The target is a META domain-containing protein from Paracoccaceae. The site is a surface of strands with adjoining loops, rich in small side chains, and the binder is an antibody Fv.

Target sequence: MNRLLVTAVAMATLLPIGAGADEAPLSVWSIVAVSGTATENGAEIAFSADGHASGTSGCNRFSGAVSQQGDVLTLGPLASTRMACPEPLSSQEAAIFALLGQPLRVAVDLTTGSATLTAADGATLALQRRRQ

Starting Fv: VH: EVKLVESGGGLVQPGGSLKLSCAASGITINDYHMSWVRQTPEKRLEWVAYIAKGYDYSYYPDTVKGRFTISRDNAKNSLYLQMSSLRSEDTAMYYCARGGDDPFSDWGMDVWGAGTTVTVSS VL: DIQMTQSPSSLSASLGGKVTITCKASQDIAKFLAWYQHKPGKGPRLLIQYASTLQPDIPSRFTGSGSGRDYSFSISNLEPEDIAIYYCLQVYDGPTFGGGTQLEIK

All structures and binding effects here are computed, with nothing measured. Binder residues carry H: or L: for the heavy or light chain and are numbered sequentially along each; target residues have no prefix.

At the start, H:Pro103, H:Phe104 and H:Trp107 of CDR-H3 lie across the strands around Ala46, Ser54 and Arg61. L:Phe32 and L:Tyr92 cover the stretch from Ala79 to Arg82, while the CDR-H2 tyrosines meet Asn41, Met83, Pro86 and Leu89.

Upon changing H:Tyr57 to Glu in the first round, the complex is predicted to form less readily. The tyrosine rests against Pro86 and hydrogen-bonds to the Ala84 backbone, whereas the variant cannot be placed reliably. A charged carboxylate is probably a poor substitute for a ring against proline.

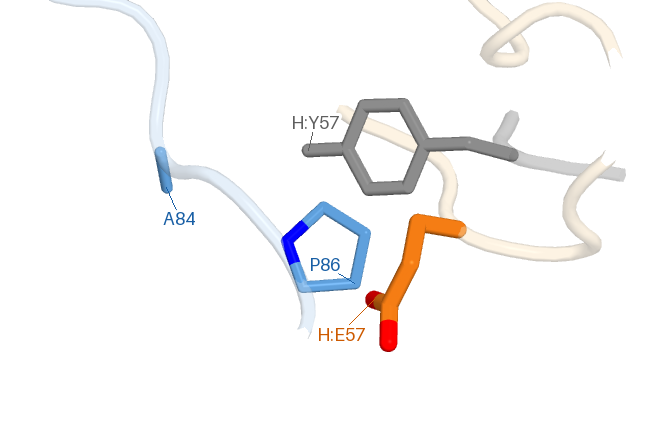
H:Tyr57 to Glu beside Ala84 and Pro86, with the old side chain gray, the new one orange and target residues blue. The close-ups each come from a single predicted structure, whose polar contacts are dashed; some don't hold up in repeat predictions, and the text doesn't count them.

With H:Gly54 to Thr, H:Tyr55 to Ala and H:Trp107 to Glu introduced, predicted affinity holds steady. Threonine grazes Asn41 as glycine does, alanine gives up the tyrosine's packing on Asn41 and Leu89, and glutamate replaces tryptophan against Arg61. Its complementary charge might offset the lost aromatic surface. The starting design remains the running best.

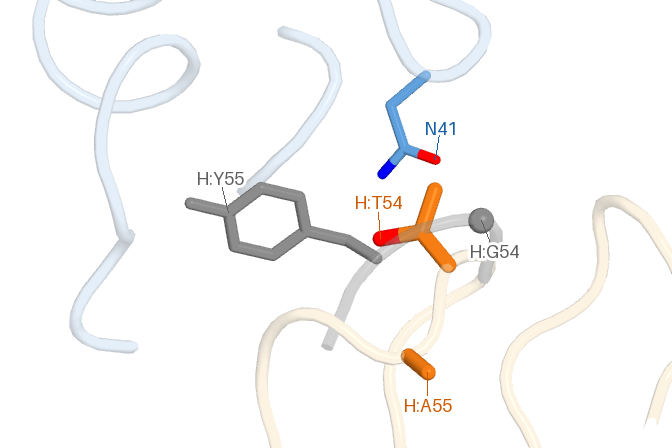
H:Tyr55 to Ala and H:Gly54 to Thr near Asn41, with the old binder overlaid on the new pose.

What H:Gly54 to Met, H:Phe104 to Asn and L:Phe32 to Tyr do to modelled binding is weaken it sharply. The original phenylalanines cover Ala46, His52 and Ser54 (heavy chain) and Ala79 to Thr81 (light chain), while the glycine contributes little contact. No convincing pose emerges. Making both packing sites more polar may be responsible, but the edits cannot be separated.

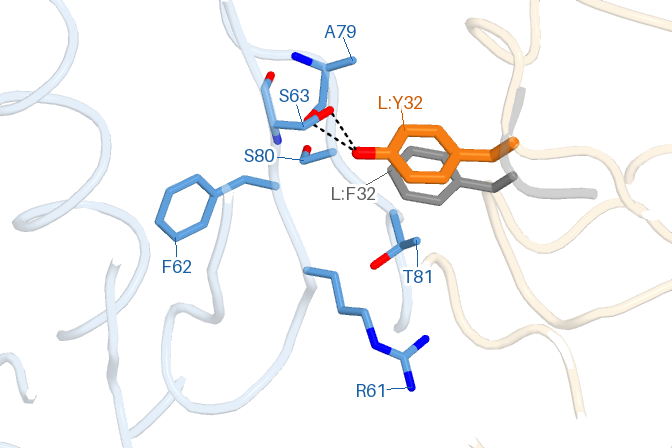
L:Phe32 to Tyr among target residues 61 to 63 and 79 to 81.

As for L:Tyr92 to Glu, the binder is predicted to end up binding worse. The tyrosine lies against Ser80 and Arg82 and pairs backbones with the latter; the variant's placement is uncertain. An acid might seem a natural partner for arginine, but apparently it cannot replace the ring.

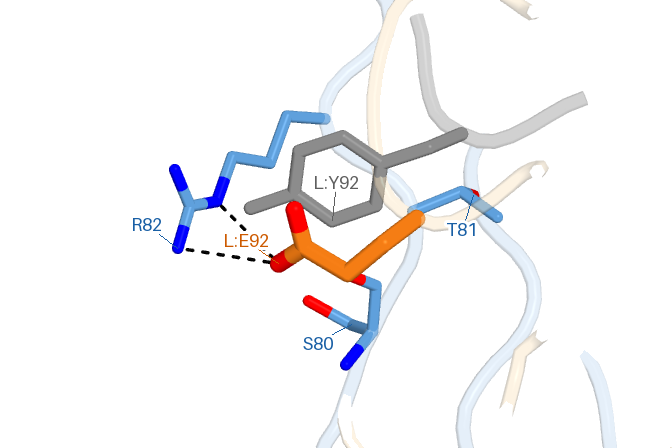
L:Tyr92 to Glu beside Ser80, Thr81 and Arg82.

The next round changes H:Gly54 to Arg, H:Tyr57 to Arg and L:Tyr92 to Ser. What follows is impaired predicted binding. H:Arg54 still only brushes Asn41, H:Arg57 trades the Ala84 hydrogen bond for glancing contacts, and L:Ser92 loses the packing and backbone bond at Arg82. This suggests a loosened grip along the loop around Met83.

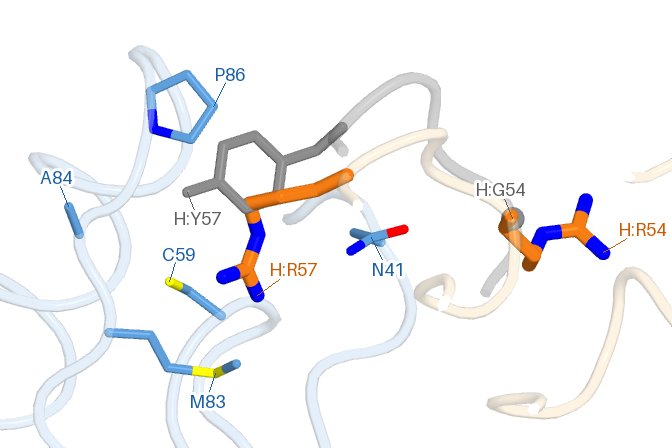
H:Tyr57 to Arg and H:Gly54 to Arg with Asn41, Cys59, Met83, Ala84 and Pro86.

Together, H:Gly99 to Trp and H:Asp106 to Gln are expected to strengthen the complex. Neither original residue engages the target consistently. Now the glutamine hydrogen-bonds to the Gly55 backbone, lies against Arg61 and bonds to it through its own backbone, while the tryptophan skims that arginine. H:Tyr50 also gains a hydrogen bond to Arg61. This polar network plausibly explains the gain, though neither edit is tested alone. Both enter the running best.

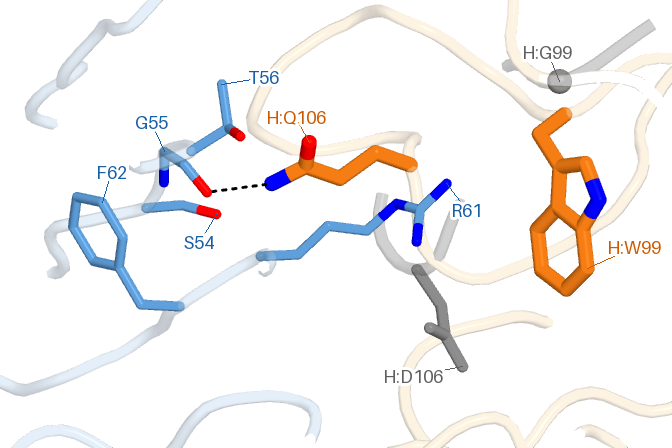
H:Asp106 to Gln and H:Gly99 to Trp near Ser54, Gly55 and Arg61.

Upon changing H:Tyr57 to Phe, L:Phe32 to Ile and L:Tyr92 to Asp, the modelled complex forms far less readily. The three rings normally meet Pro86, Ala79 to Thr81, and Arg82, respectively. With no trustworthy pose to inspect, I can only suspect the loss of both light-chain rings.

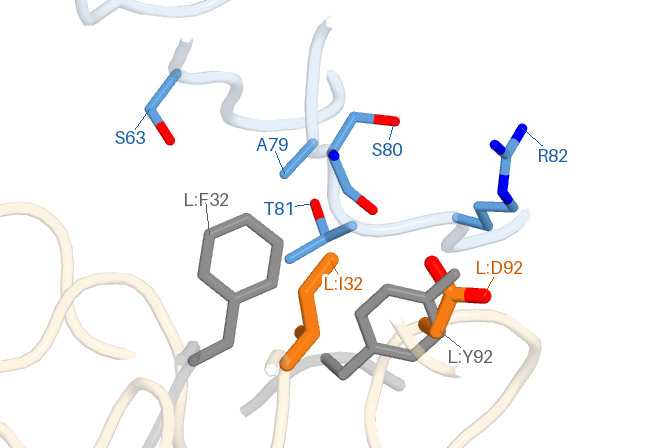
L:Phe32 to Ile and L:Tyr92 to Asp with Ser63 and Ala79 through Arg82.

With L:Phe32 to Ser and L:Tyr92 to Asp introduced, computed affinity falls steeply, again without a dependable pose. H:Tyr57 is intact here, so the light-chain pair is enough for a large loss. Short polar side chains presumably cannot cover Ala79 to Arg82 as the rings do.

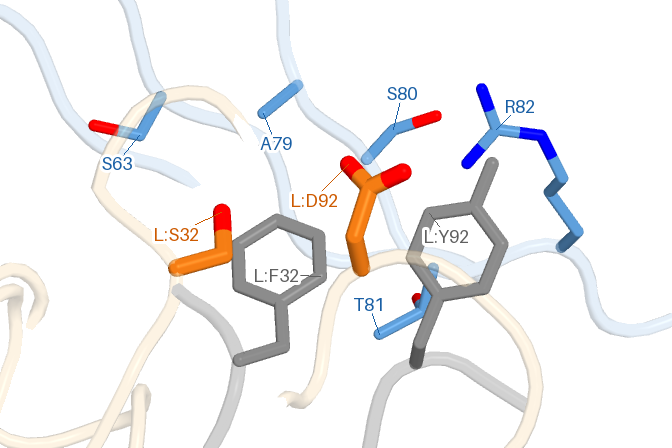
L:Tyr92 to Asp and L:Phe32 to Ser with Ser63 and Ala79 through Arg82.

What H:Gly54 to Asn, L:Phe32 to Tyr and L:Tyr50 to Ser do to predicted binding is weaken it greatly. L:Tyr50 ordinarily leans on His52 and Ser63 and hydrogen-bonds to the serine, a reach its replacement probably lacks. The new contacts are uncertain. Both designs with L:Tyr32 fare badly, but both also replace H:Gly54 and another aromatic, so the added hydroxyl is only a suspect.

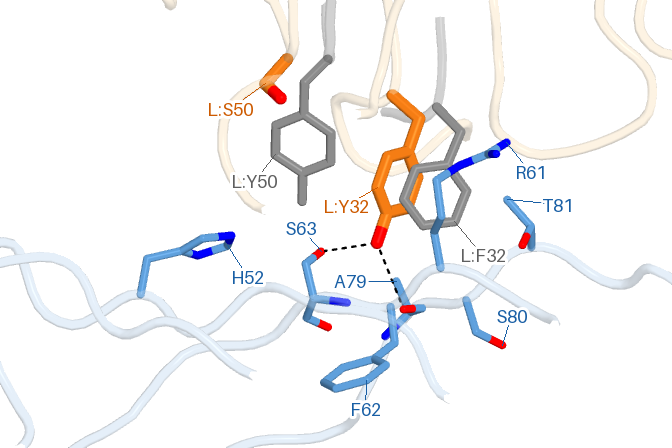
L:Phe32 to Tyr and L:Tyr50 to Ser near His52, Ser63 and Ala79 through Thr81.

As for H:Trp107 to Asn with L:Asp93 to Gln, the binder ends up with weaker predicted binding. The indole, which by now spans Arg61, Phe62 and Ser63, gives way to a hydrogen bond with Arg61, and H:Tyr50 loses its own bond there. L:Gln93 stays marginal near Arg82, like the aspartate. The new bond seems not to repay the lost packing.

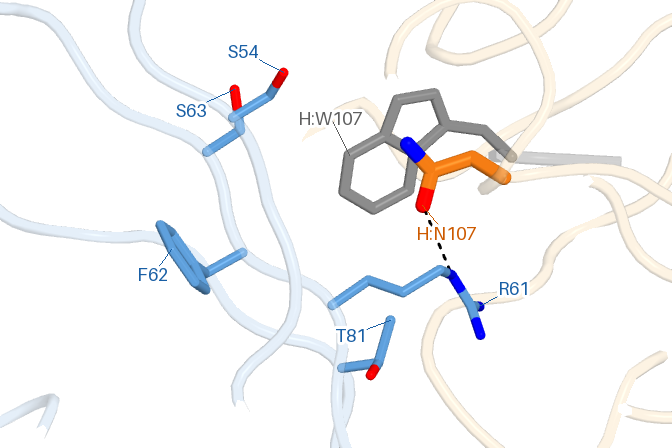
H:Trp107 to Asn beside Arg61, Phe62 and Ser63.

The binder is next changed by H:Ala52 to Phe. What follows is enhanced modelled binding. Alanine makes no lasting contact, but the ring reaches Cys59, Pro86 and Leu89, and neighbouring H:Lys53 settles against Asn41. The likely benefit is burial of a nonpolar patch. This single edit joins the running best.

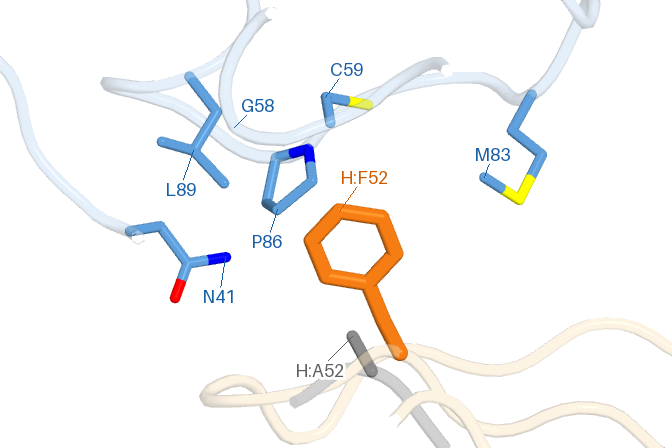
H:Ala52 to Phe among Cys59, Met83, Pro86 and Leu89.

The combination of H:Trp99 to Gln, L:Tyr50 to Ser and L:Val91 to Asn is expected to weaken the complex. The first edit loses a light touch on Arg61, the second lets go of Ser63, and the third leaves a faint Thr81 contact unchanged. The hydrogen bonds from H:Tyr50 to Arg61 and H:Gln106 to Gly55 also vanish, so some of the cost may be indirect.

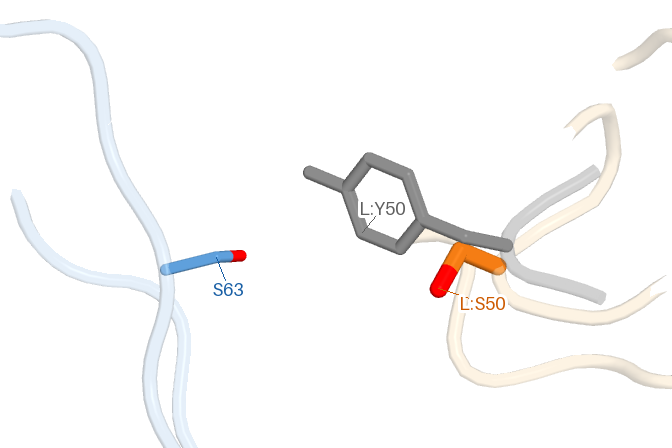
L:Tyr50 to Ser beside Ser63.

Upon changing H:Asp31 to Glu and L:Leu33 to Val, the complex is predicted to form about as readily. Neither position engages the target steadily before or after, which probably explains it. These conservative edits are not kept.

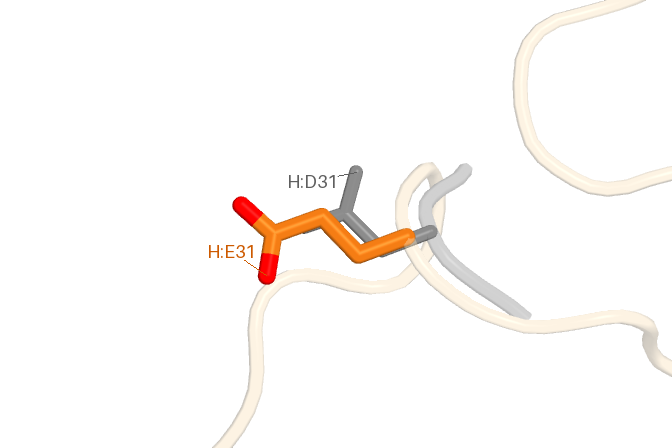
H:Asp31 to Glu, with no target residue close enough to draw.

With H:Lys53 to Arg, H:Tyr55 to Leu and L:Pro95 to Phe introduced, predicted affinity rises. Arginine keeps the lysine's backbone bond to Asn41 and adds hydrogen bonds to the Asn41 and Gly42 backbones, a job that suits guanidinium. L:Phe95 reaches Met83, which proline does not. Leucine loses the tyrosine's Glu40 hydrogen bond and only skirts Asn41, Pro86 and Leu89. The additions appear to outweigh that loss, and all three edits are carried forward.

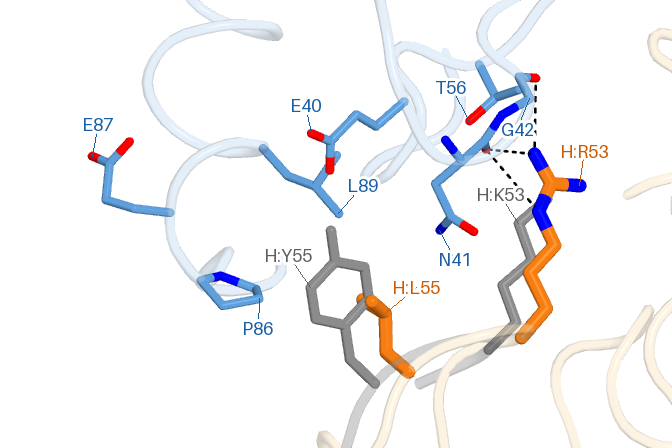
H:Tyr55 to Leu and H:Lys53 to Arg near Glu40, Asn41, Gly42, Pro86 and Leu89.

What H:Trp107 to Tyr and L:Phe32 to Trp do to computed binding is weaken it. L:Trp32 keeps the old ring's contacts and spreads onto Arg61 and Phe62, while H:Tyr107 leaves Phe62 and Ser63 and retains only Arg61. The bonds from H:Tyr50 to Arg61 and H:Gln106 to Gly55 disappear again, perhaps because the larger light-chain ring crowds the arginine.

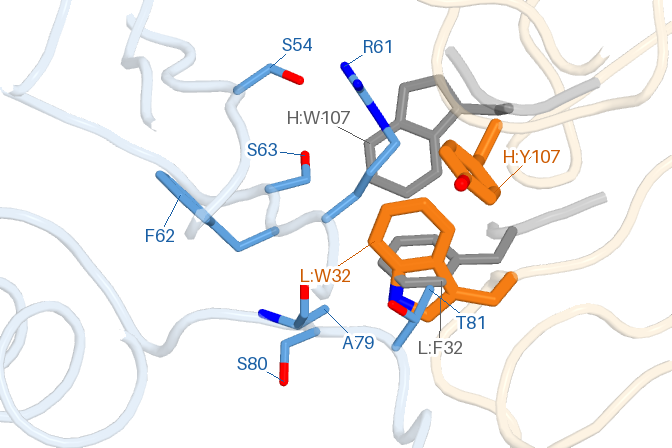
L:Phe32 to Trp and H:Trp107 to Tyr with target residues 61 to 63 and 79 to 81.

As for H:Phe104 to Met, the binder is predicted to bind about as well as before. Methionine keeps the packing on Leu26, Ala46, Phe47, Ser48, His52 and Ser54, losing Ala53, while H:Asp102 gains a salt bridge with Arg131. A flexible hydrophobe seems able to stand in for the ring, but the running best keeps phenylalanine.

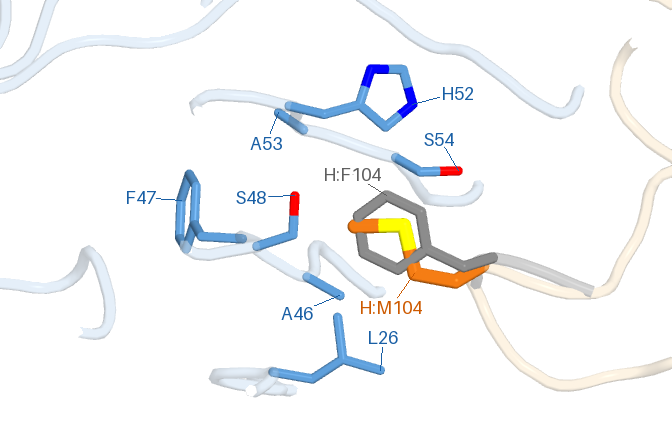
H:Phe104 to Met among Leu26, Ala46 through Ser48 and His52 through Ser54.

The overall best design carries H:Ala52 to Phe, H:Lys53 to Arg, H:Tyr55 to Leu, H:Gly99 to Trp, H:Asp106 to Gln and L:Pro95 to Phe. It is predicted to bind far better than the start, with a confidently modelled interface.

Final Fv: VH: EVKLVESGGGLVQPGGSLKLSCAASGITINDYHMSWVRQTPEKRLEWVAYIFRGLDYSYYPDTVKGRFTISRDNAKNSLYLQMSSLRSEDTAMYYCARWGDDPFSQWGMDVWGAGTTVTVSS VL: DIQMTQSPSSLSASLGGKVTITCKASQDIAKFLAWYQHKPGKGPRLLIQYASTLQPDIPSRFTGSGSGRDYSFSISNLEPEDIAIYYCLQVYDGFTFGGGTQLEIK

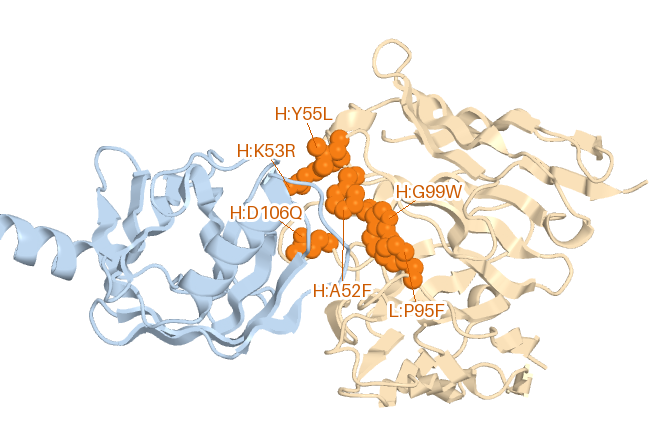
The whole final complex, with the target pale blue, the binder pale orange and side chains that differ from the start as orange spheres.

The predictions favor broad nonpolar packing around a few well-placed hydrogen bonds. On the strands, that means phenylalanine or methionine at H:104, tryptophan at H:107 and tyrosine at L:50, although glutamate at H:107 is tolerated in one early combination. Along Ala79 to Arg82 they favor L:Phe32 and L:Tyr92, and around Cys59, Met83 and Pro86, the rings of H:Phe52, H:Tyr57 and L:Phe95. The favored polar contacts come from H:Gln106 and H:Tyr50 around Gly55 and Arg61, with H:Trp99 nearby, and from H:Arg53 at the Asn41 loop. Much of this rests on grouped edits.

The predictions argue most directly against glutamate at H:57 or L:92. They also disfavor stripping the rings from L:32 and L:92 together, combinations that shorten L:Tyr50 or enlarge L:Phe32, and changes that disturb the hydrogen bonds around Arg61.